Target, StAR-related lipid transfer protein 13-like (Amniota; possibly a single domain): MGENEHENKWKPKIEAKEACDWLRAAGFPQYAQLYEDSQFPINIVAVKNDHDFLEKELVEPLYRRLNTLNKCASMKLDVNFQRKKVGAHTLL

Starting binder, a 122-residue nanobody: QVQLVESGGGSVQPGGSLRLSCVVSGYTISNVSIGWFRQVPGKGLEWVSGIRVKSGKTYYADSVKGRFTISQDNAKNTVYLQMNSLKPEDTAMYYCAAYLYDPDGNDFRAYWGKGTQVTVSS

The two are predicted to dock like this:
Amino acid sequence: MGENEHENKWKPKIEAKEACDWLRAAGFPQYAQLYEDSQFPINIVAVKNDHDFLEKELVEPLYRRLNTLNKCASMKLDVNFQRKKVGAHTLL
Amino acid sequence: QVQLVESGGGSVQPGGSLRLSCVVSGYTISNVSIGWFRQVPGKGLEWVSGIRVKSGKTYYADSVKGRFTISQDNAKNTVYLQMNSLKPEDTAMYYCAAYLYDPDGNDFRAYWGKGTQVTVSS
Repeated sequence: MGENEHENKWKPKIEAKEACDWLRAAGFPQYAQLYEDSQFPINIVAVKNDHDFLEKELVEPLYRRLNTLNKCASMKLDVNFQRKKVGAHTLL
Repeated sequence: QVQLVESGGGSVQPGGSLRLSCVVSGYTISNVSIGWFRQVPGKGLEWVSGIRVKSGKTYYADSVKGRFTISQDNAKNTVYLQMNSLKPEDTAMYYCAAYLYDPDGNDFRAYWGKGTQVTVSS
């Protein structure tokens, strides 16, 4: 129940940029850099372990942006796989 | 603006001790959380210890429990990391980070120091 017309207009490139901008402004440029270097998915479990000393409500905005980046990366990879299948004329 | 300055790094032999300081300026630490992280070249940041300054509650990574102690001096706006029984694997650049709410109240922010080097070798 997630796909409708306004969700289909969701722009992964814009959303990823907004998430990276937030990460840099909020003091987490290392995660924005991972995405920009195409080093995804970001290991959110490891990031959570590094921040367990913080109250959950405090860090939730960080985790939300990391999830957004991984979602954007997944959509980018799906497009790449589609183009590869068409160009390679794969039997599968 | 908010600035964090680490100091107290240096070279010691295995079994030695160092005390790191994280001095915060531009913000009073009484209501923030402060963490220590370390980084070995070519590796990601590793969390070491944290403190919730308001409650005084302290947290440690398993690799440093019993050897490292985090503490605070609110009058000096400073957090310390006492590092005892140092091992070669503790060699890293050590950074402190302060976590506080955006003045607008929307999100938290992390402010980082530039780091202080700790080298443990024979």

The site comprised target helices and two loop segments, G27–F28 and D52–E55. Binder W47, R52, Y59 and Y99 surrounded target F53, while CDR3 covered a largely nonpolar patch that included target W22, A26, F28 and L58. Numbering is sequential along each chain and follows no antibody scheme. All structures and shifts in binding were computed, not measured.

## Trial 1: R52K+Y99S

Computationally, the binder carrying R52K+Y99S compared very unfavorably with the starting design. Binder R52, in CDR2, had hydrogen-bonded to the backbone of target F53, and Y99, in CDR3, had rested against target F28, H51, F53 and L54. Lysine kept the charge but not the branched hydrogen-bonding group, and serine removed the ring. Either loss could have mattered.

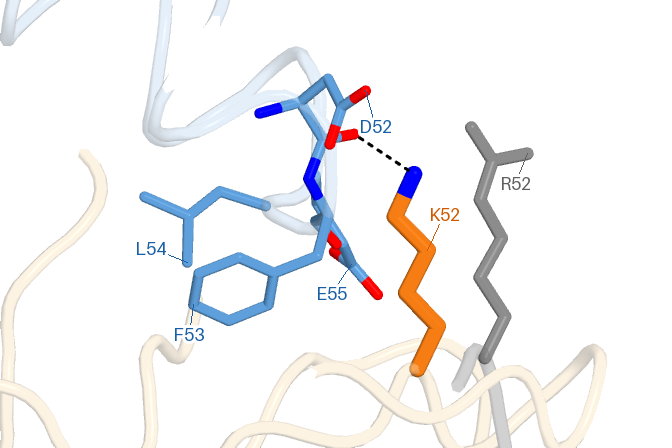
R52K near target D52, F53, L54 and E55, with the old side chain gray, the new one orange and target residues blue. The close-ups each come from a single predicted structure, whose polar contacts are dashed; the text goes by what most predictions agree on, which may be fewer bonds.

## Trial 2: R52F+Y59F

After R52F+Y59F, the predicted affinity was far lower. Both CDR2 residues had contacted target F53. Phenylalanine could not reproduce arginine's side-chain hydrogen bonding, a plausible cause, although the loss of the binder's Y59 hydroxyl was not assessed separately.

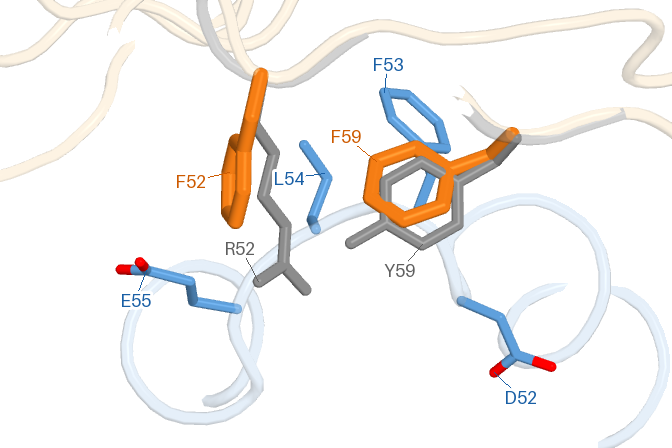
R52F+Y59F overlaid on the earlier pose, beside target D52, F53, L54 and E55.

## Trial 3: G50A+F108D

With G50A+F108D in place, the modelled binder held the target much more loosely. Binder F108, in CDR3, had lain against target F28, L58, V59, P61 and L62, a nonpolar surface where burying aspartate would probably be costly. Alanine also added a methyl group where binder G50 had grazed target F53.

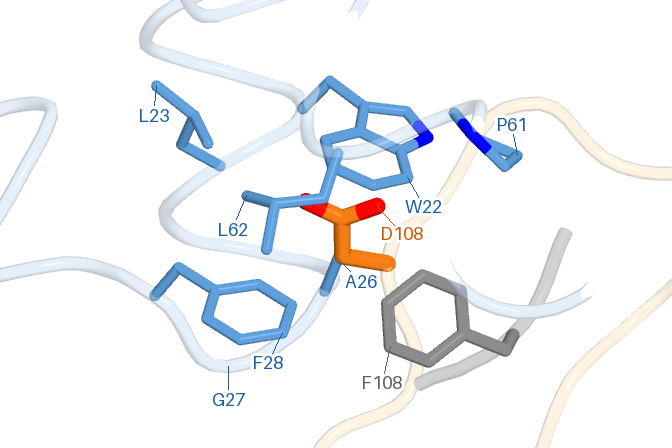
F108D overlaid on the earlier pose, among target residues including W22, F28, P61 and L62.

## Trial 4: R52I+F108A

Following R52I+F108A, the binder was predicted to bind far more weakly. Isoleucine offered no side-chain donor to the backbone of target F53, and alanine offered little surface to target F28 and L58. Both parts of the interface may therefore have suffered.

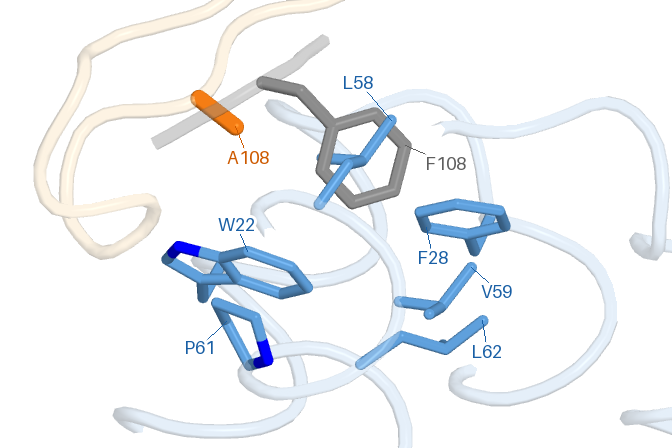
F108A with target W22, F28, L58, V59, P61 and L62.

## Trial 5: G35L+F108L

G35L+F108L left the nanobody a much weaker predicted binder. Leucine kept binder position 108 hydrophobic but altered its shape. In CDR1, G35 had only brushed target F53, so a bulky replacement may have crowded that ring or the binder's own neighboring residues.

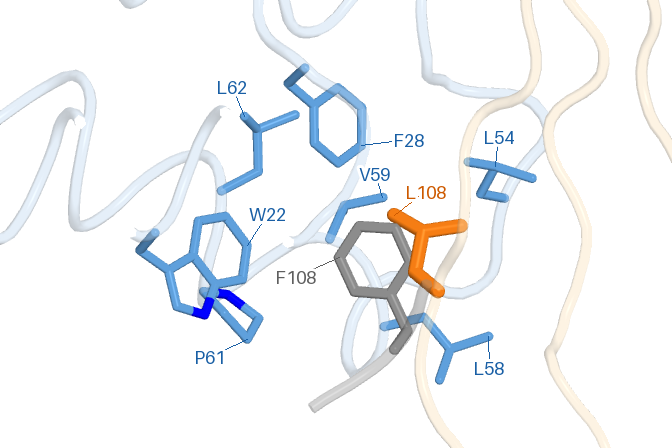
F108L among target residues including F28, L54, L58 and L62.

## Trial 6: Y59D+Y101W

In the calculations, Y59D+Y101W fared far worse than the working design. Aspartate replaced a ring that had leaned on target F53 with a short, charged group, probably a poor partner for phenylalanine. Tryptophan enlarged the CDR3 side chain that had met target L58, and may also have fitted badly.

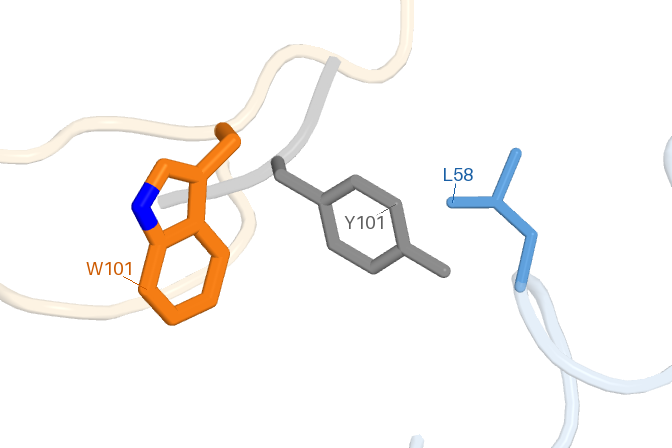
Y101W overlaid on the earlier pose, beside target L58.

## Trial 7: I34L+G50K

After I34L+G50K, the computed affinity fell sharply. Binder I34 and G50 had each made only marginal contact with target F53. Leucine was a conservative replacement, whereas lysine brought length and charge near the aromatic cluster. That suggested crowding, although the pair did not isolate it.

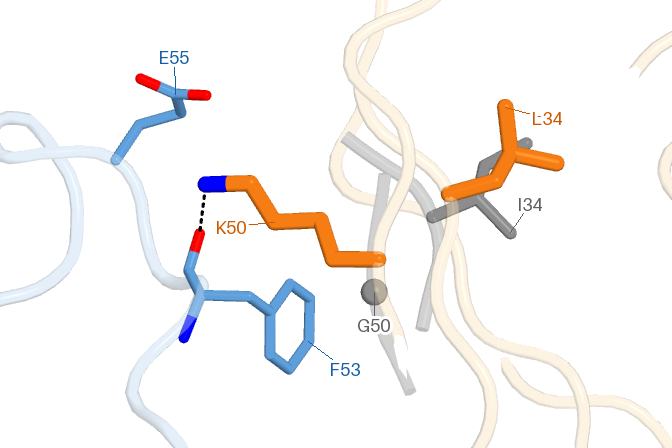
I34L+G50K with target F53 and E55.

## Trial 8: I34N+Y99W

Once I34N+Y99W was introduced, binding was expected to be much looser. Binder Y99 had bridged target F28 and F53, a space that may not have accommodated the larger indole. Asparagine made a hydrophobic CDR1 position polar and could have unsettled the binder's local structure.

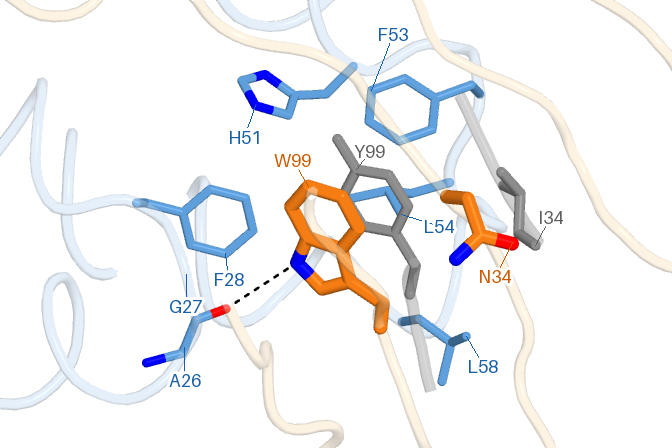
I34N+Y99W with target residues including F28, H51, F53 and L54.

## Trial 9: G50R+R109I

Following G50R+R109I, predicted binding was far weaker, and the starting sequence remained the working design. Isoleucine replaced the CDR3 arginine that had touched target A26. Like alanine and lysine before it, arginine at binder position 50 may have taken space needed by target F53, though each had come with a second change.

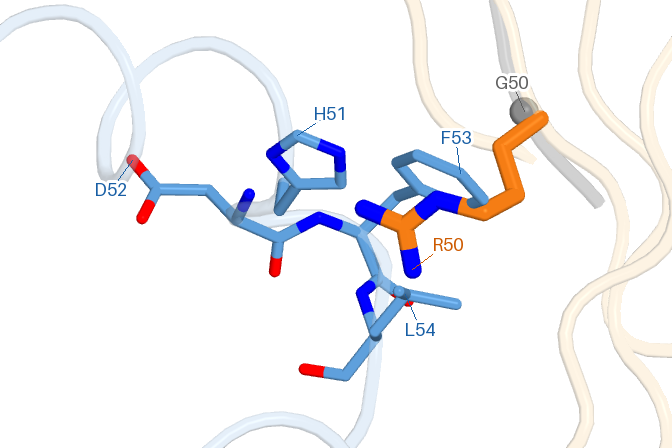
G50R overlaid on the earlier pose, near target H51, D52, F53 and L54.

## Trial 10: D107M+A110G

D107M+A110G made the nanobody a stronger predicted binder, and both CDR3 changes entered the working design. Binder D107 had formed a hydrogen bond with target W22 and a salt bridge with target R65, whereas methionine found no consistent partner. Binder G110 kept the backbone hydrogen bond with target A26 but gave up alanine's contacts with target G27 and F28.

Elsewhere, binder S33 gained a hydrogen bond to the backbone of target F53, and binder L45 and Y59 reached target Q30 and D52, respectively. Binder F108 lost touch with target V59. The nanobody appeared to have settled differently on the site, an effect attributable only to the pair.

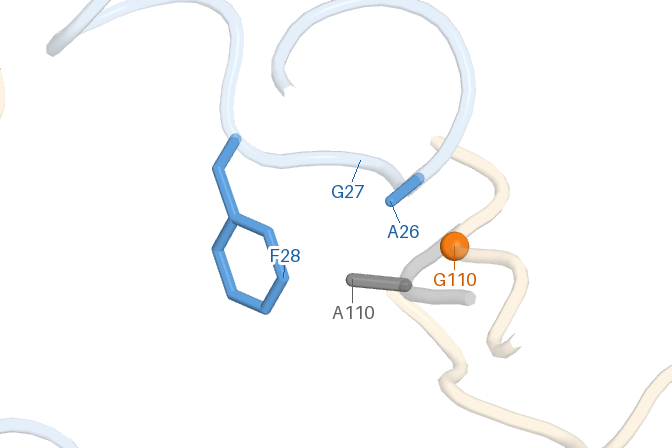
A110G with target A26, G27 and F28.

## Trial 11: I34V+F108P

Computationally, I34V+F108P compared favorably with the working design, and both changes were carried forward. Binder F108 had by then rested on target F28, L54 and L58. Proline instead met target W22 and A26 while retaining L58, and binder M107 gained contacts with target A25 and A26.

Proline's compact, nonpolar ring restricts the backbone and may have shaped CDR3 to fit this helical surface. Binder V34 merely skimmed target F53, as isoleucine had, but a contribution from it could not be excluded.

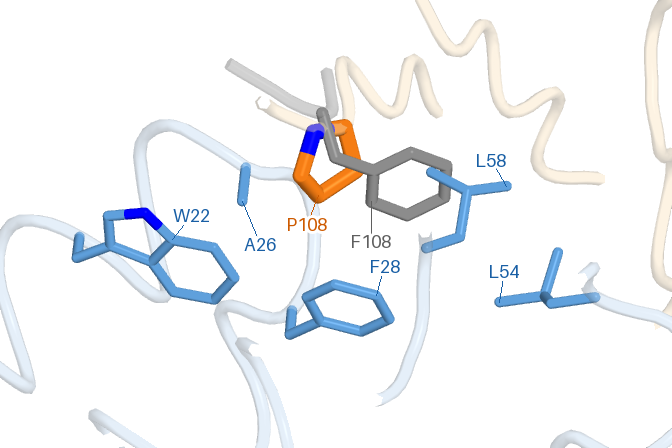
F108P with target W22, A26, F28, L54 and L58.

## Trial 12: N31S+R109Q

After N31S+R109Q, the predicted affinity was lower than that of the new working design. Binder position 31 had no persistent target contact in either form, and position 109 stayed at the fringe of target A26. A positive charge was removed, but the contacts did not explain the decline.

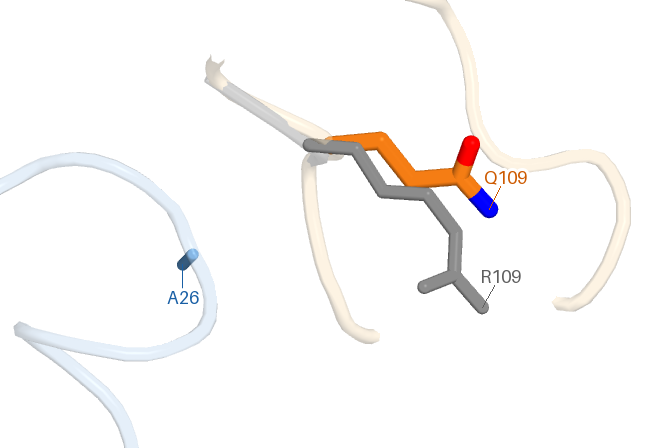
R109Q beside target A26.

## Trial 13: L100R+N106G

With L100R+N106G, the modelled binder held the target more loosely. Binder position 100 still only grazed target L58, and position 106 remained without a stable contact. However, binder M107 lost target A26, while binder W112 gained packing against target G27 and P29. The added charge or glycine's flexibility may have shifted CDR3.

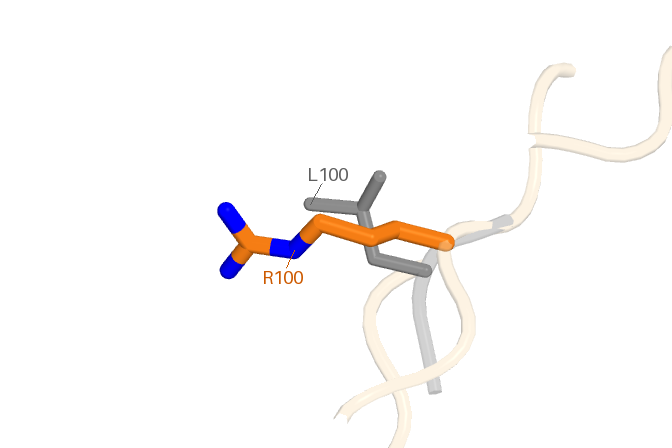
L100R, with no target residue near enough to be drawn.

## Trial 14: Y59L+Y99H

Following Y59L+Y99H, the binder was expected to bind much more weakly. Binder Y59 had covered target D52 and F53. In the working design, Y99 hydrogen-bonded to the backbone of target G27 and lay against target G27, F28, F53 and L54. Histidine probably lacked the reach for this role, and leucine lacked tyrosine's flat face.

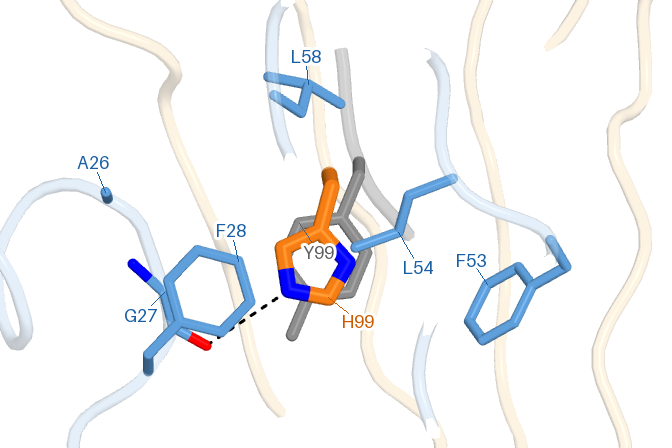
Y99H among target residues including G27, F28, F53 and L54.

## Trial 15: G35I+Y99F

G35I+Y99F produced a far weaker binder in the model. Phenylalanine preserved the ring at binder position 99 but removed the hydroxyl presumably responsible for the bond to target G27. Isoleucine, like leucine earlier, added bulk at binder position 35 near target F53. Either change could have accounted for the loss.

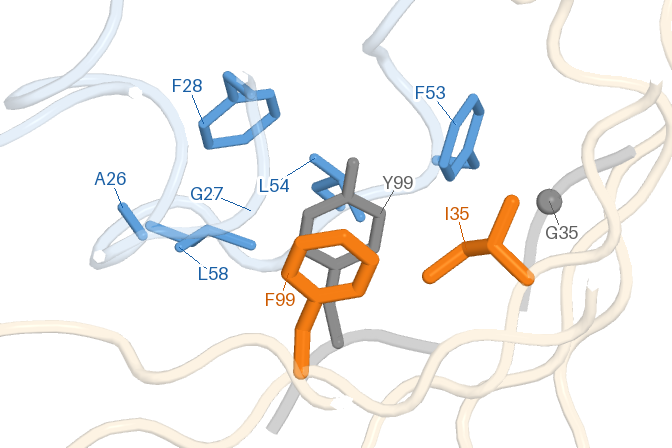
G35I+Y99F with target residues including G27, F28, F53 and L54.

## Trial 16: Y99R+Y101N

By computation, Y99R+Y101N compared very poorly with the working design. Arginine put a charge where tyrosine had joined target F28, F53 and L54, and asparagine removed the ring beside target L58. Both replacements seemed ill suited to such hydrophobic neighbors.

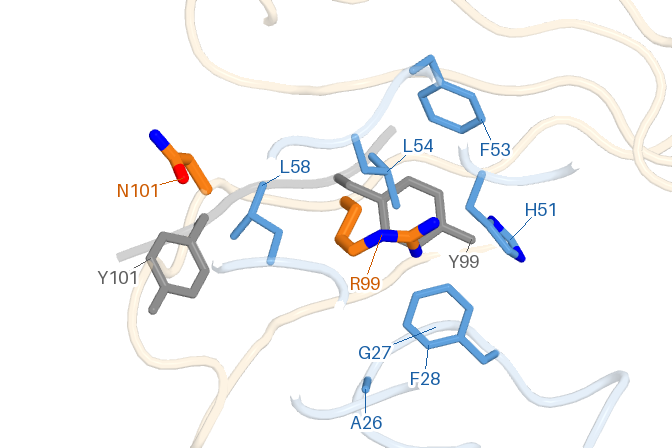
Y99R+Y101N with target residues including F28, F53, L54 and L58.

## Trial 17: Y99K+R109E

After Y99K+R109E, the predicted affinity was much lower. Flexible, charged lysine was unlikely to reproduce tyrosine's fit between the target loops, and glutamate reversed a charge near target A26. As with every other large loss, the variant could not be placed reliably on the target, so the explanation rested on the earlier contacts.

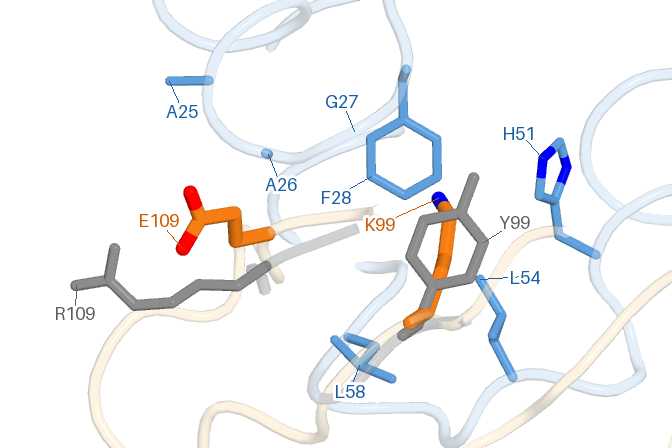
Y99K+R109E overlaid on the earlier pose, near target residues including A26, G27, F28 and L54.

## Final design and preferences of the site

The best design carried I34V+D107M+F108P+A110G and was predicted to bind far better than the starting nanobody.

Final sequence: QVQLVESGGGSVQPGGSLRLSCVVSGYTISNVSVGWFRQVPGKGLEWVSGIRVKSGKTYYADSVKGRFTISQDNAKNTVYLQMNSLKPEDTAMYYCAAYLYDPDGNMPRGYWGKGTQVTVSS

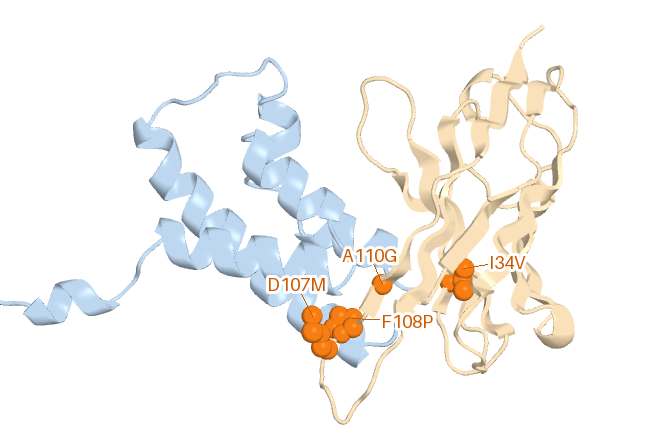
The whole final complex, with the target pale blue, the binder pale orange and the side chains of I34V+D107M+F108P+A110G as orange spheres.

The predictions favored an aromatic enclosure for target F53, built from binder F37, W47, Y59 and Y99, with binder S33 and R52 hydrogen-bonding to that loop's backbone. Tyrosine suited binder position 99, combining nonpolar packing with a bond to the backbone of target G27, which binder W112 also engaged. Across target W22, A25, A26 and L58, they favored hydrophobic CDR3 surfaces from Y101, M107 and P108, with G110 supplying a backbone hydrogen bond. Neither the salt bridge from binder position 107 nor an aromatic ring at 108 was required.

The predictions disfavored variants that replaced binder R52, Y59, Y99 or Y101, enlarged G35 or G50, or set a charge against the nonpolar patch. Variants lacking binder R109 also fared worse. Because all changes came in pairs, these preferences for individual positions remained inferences.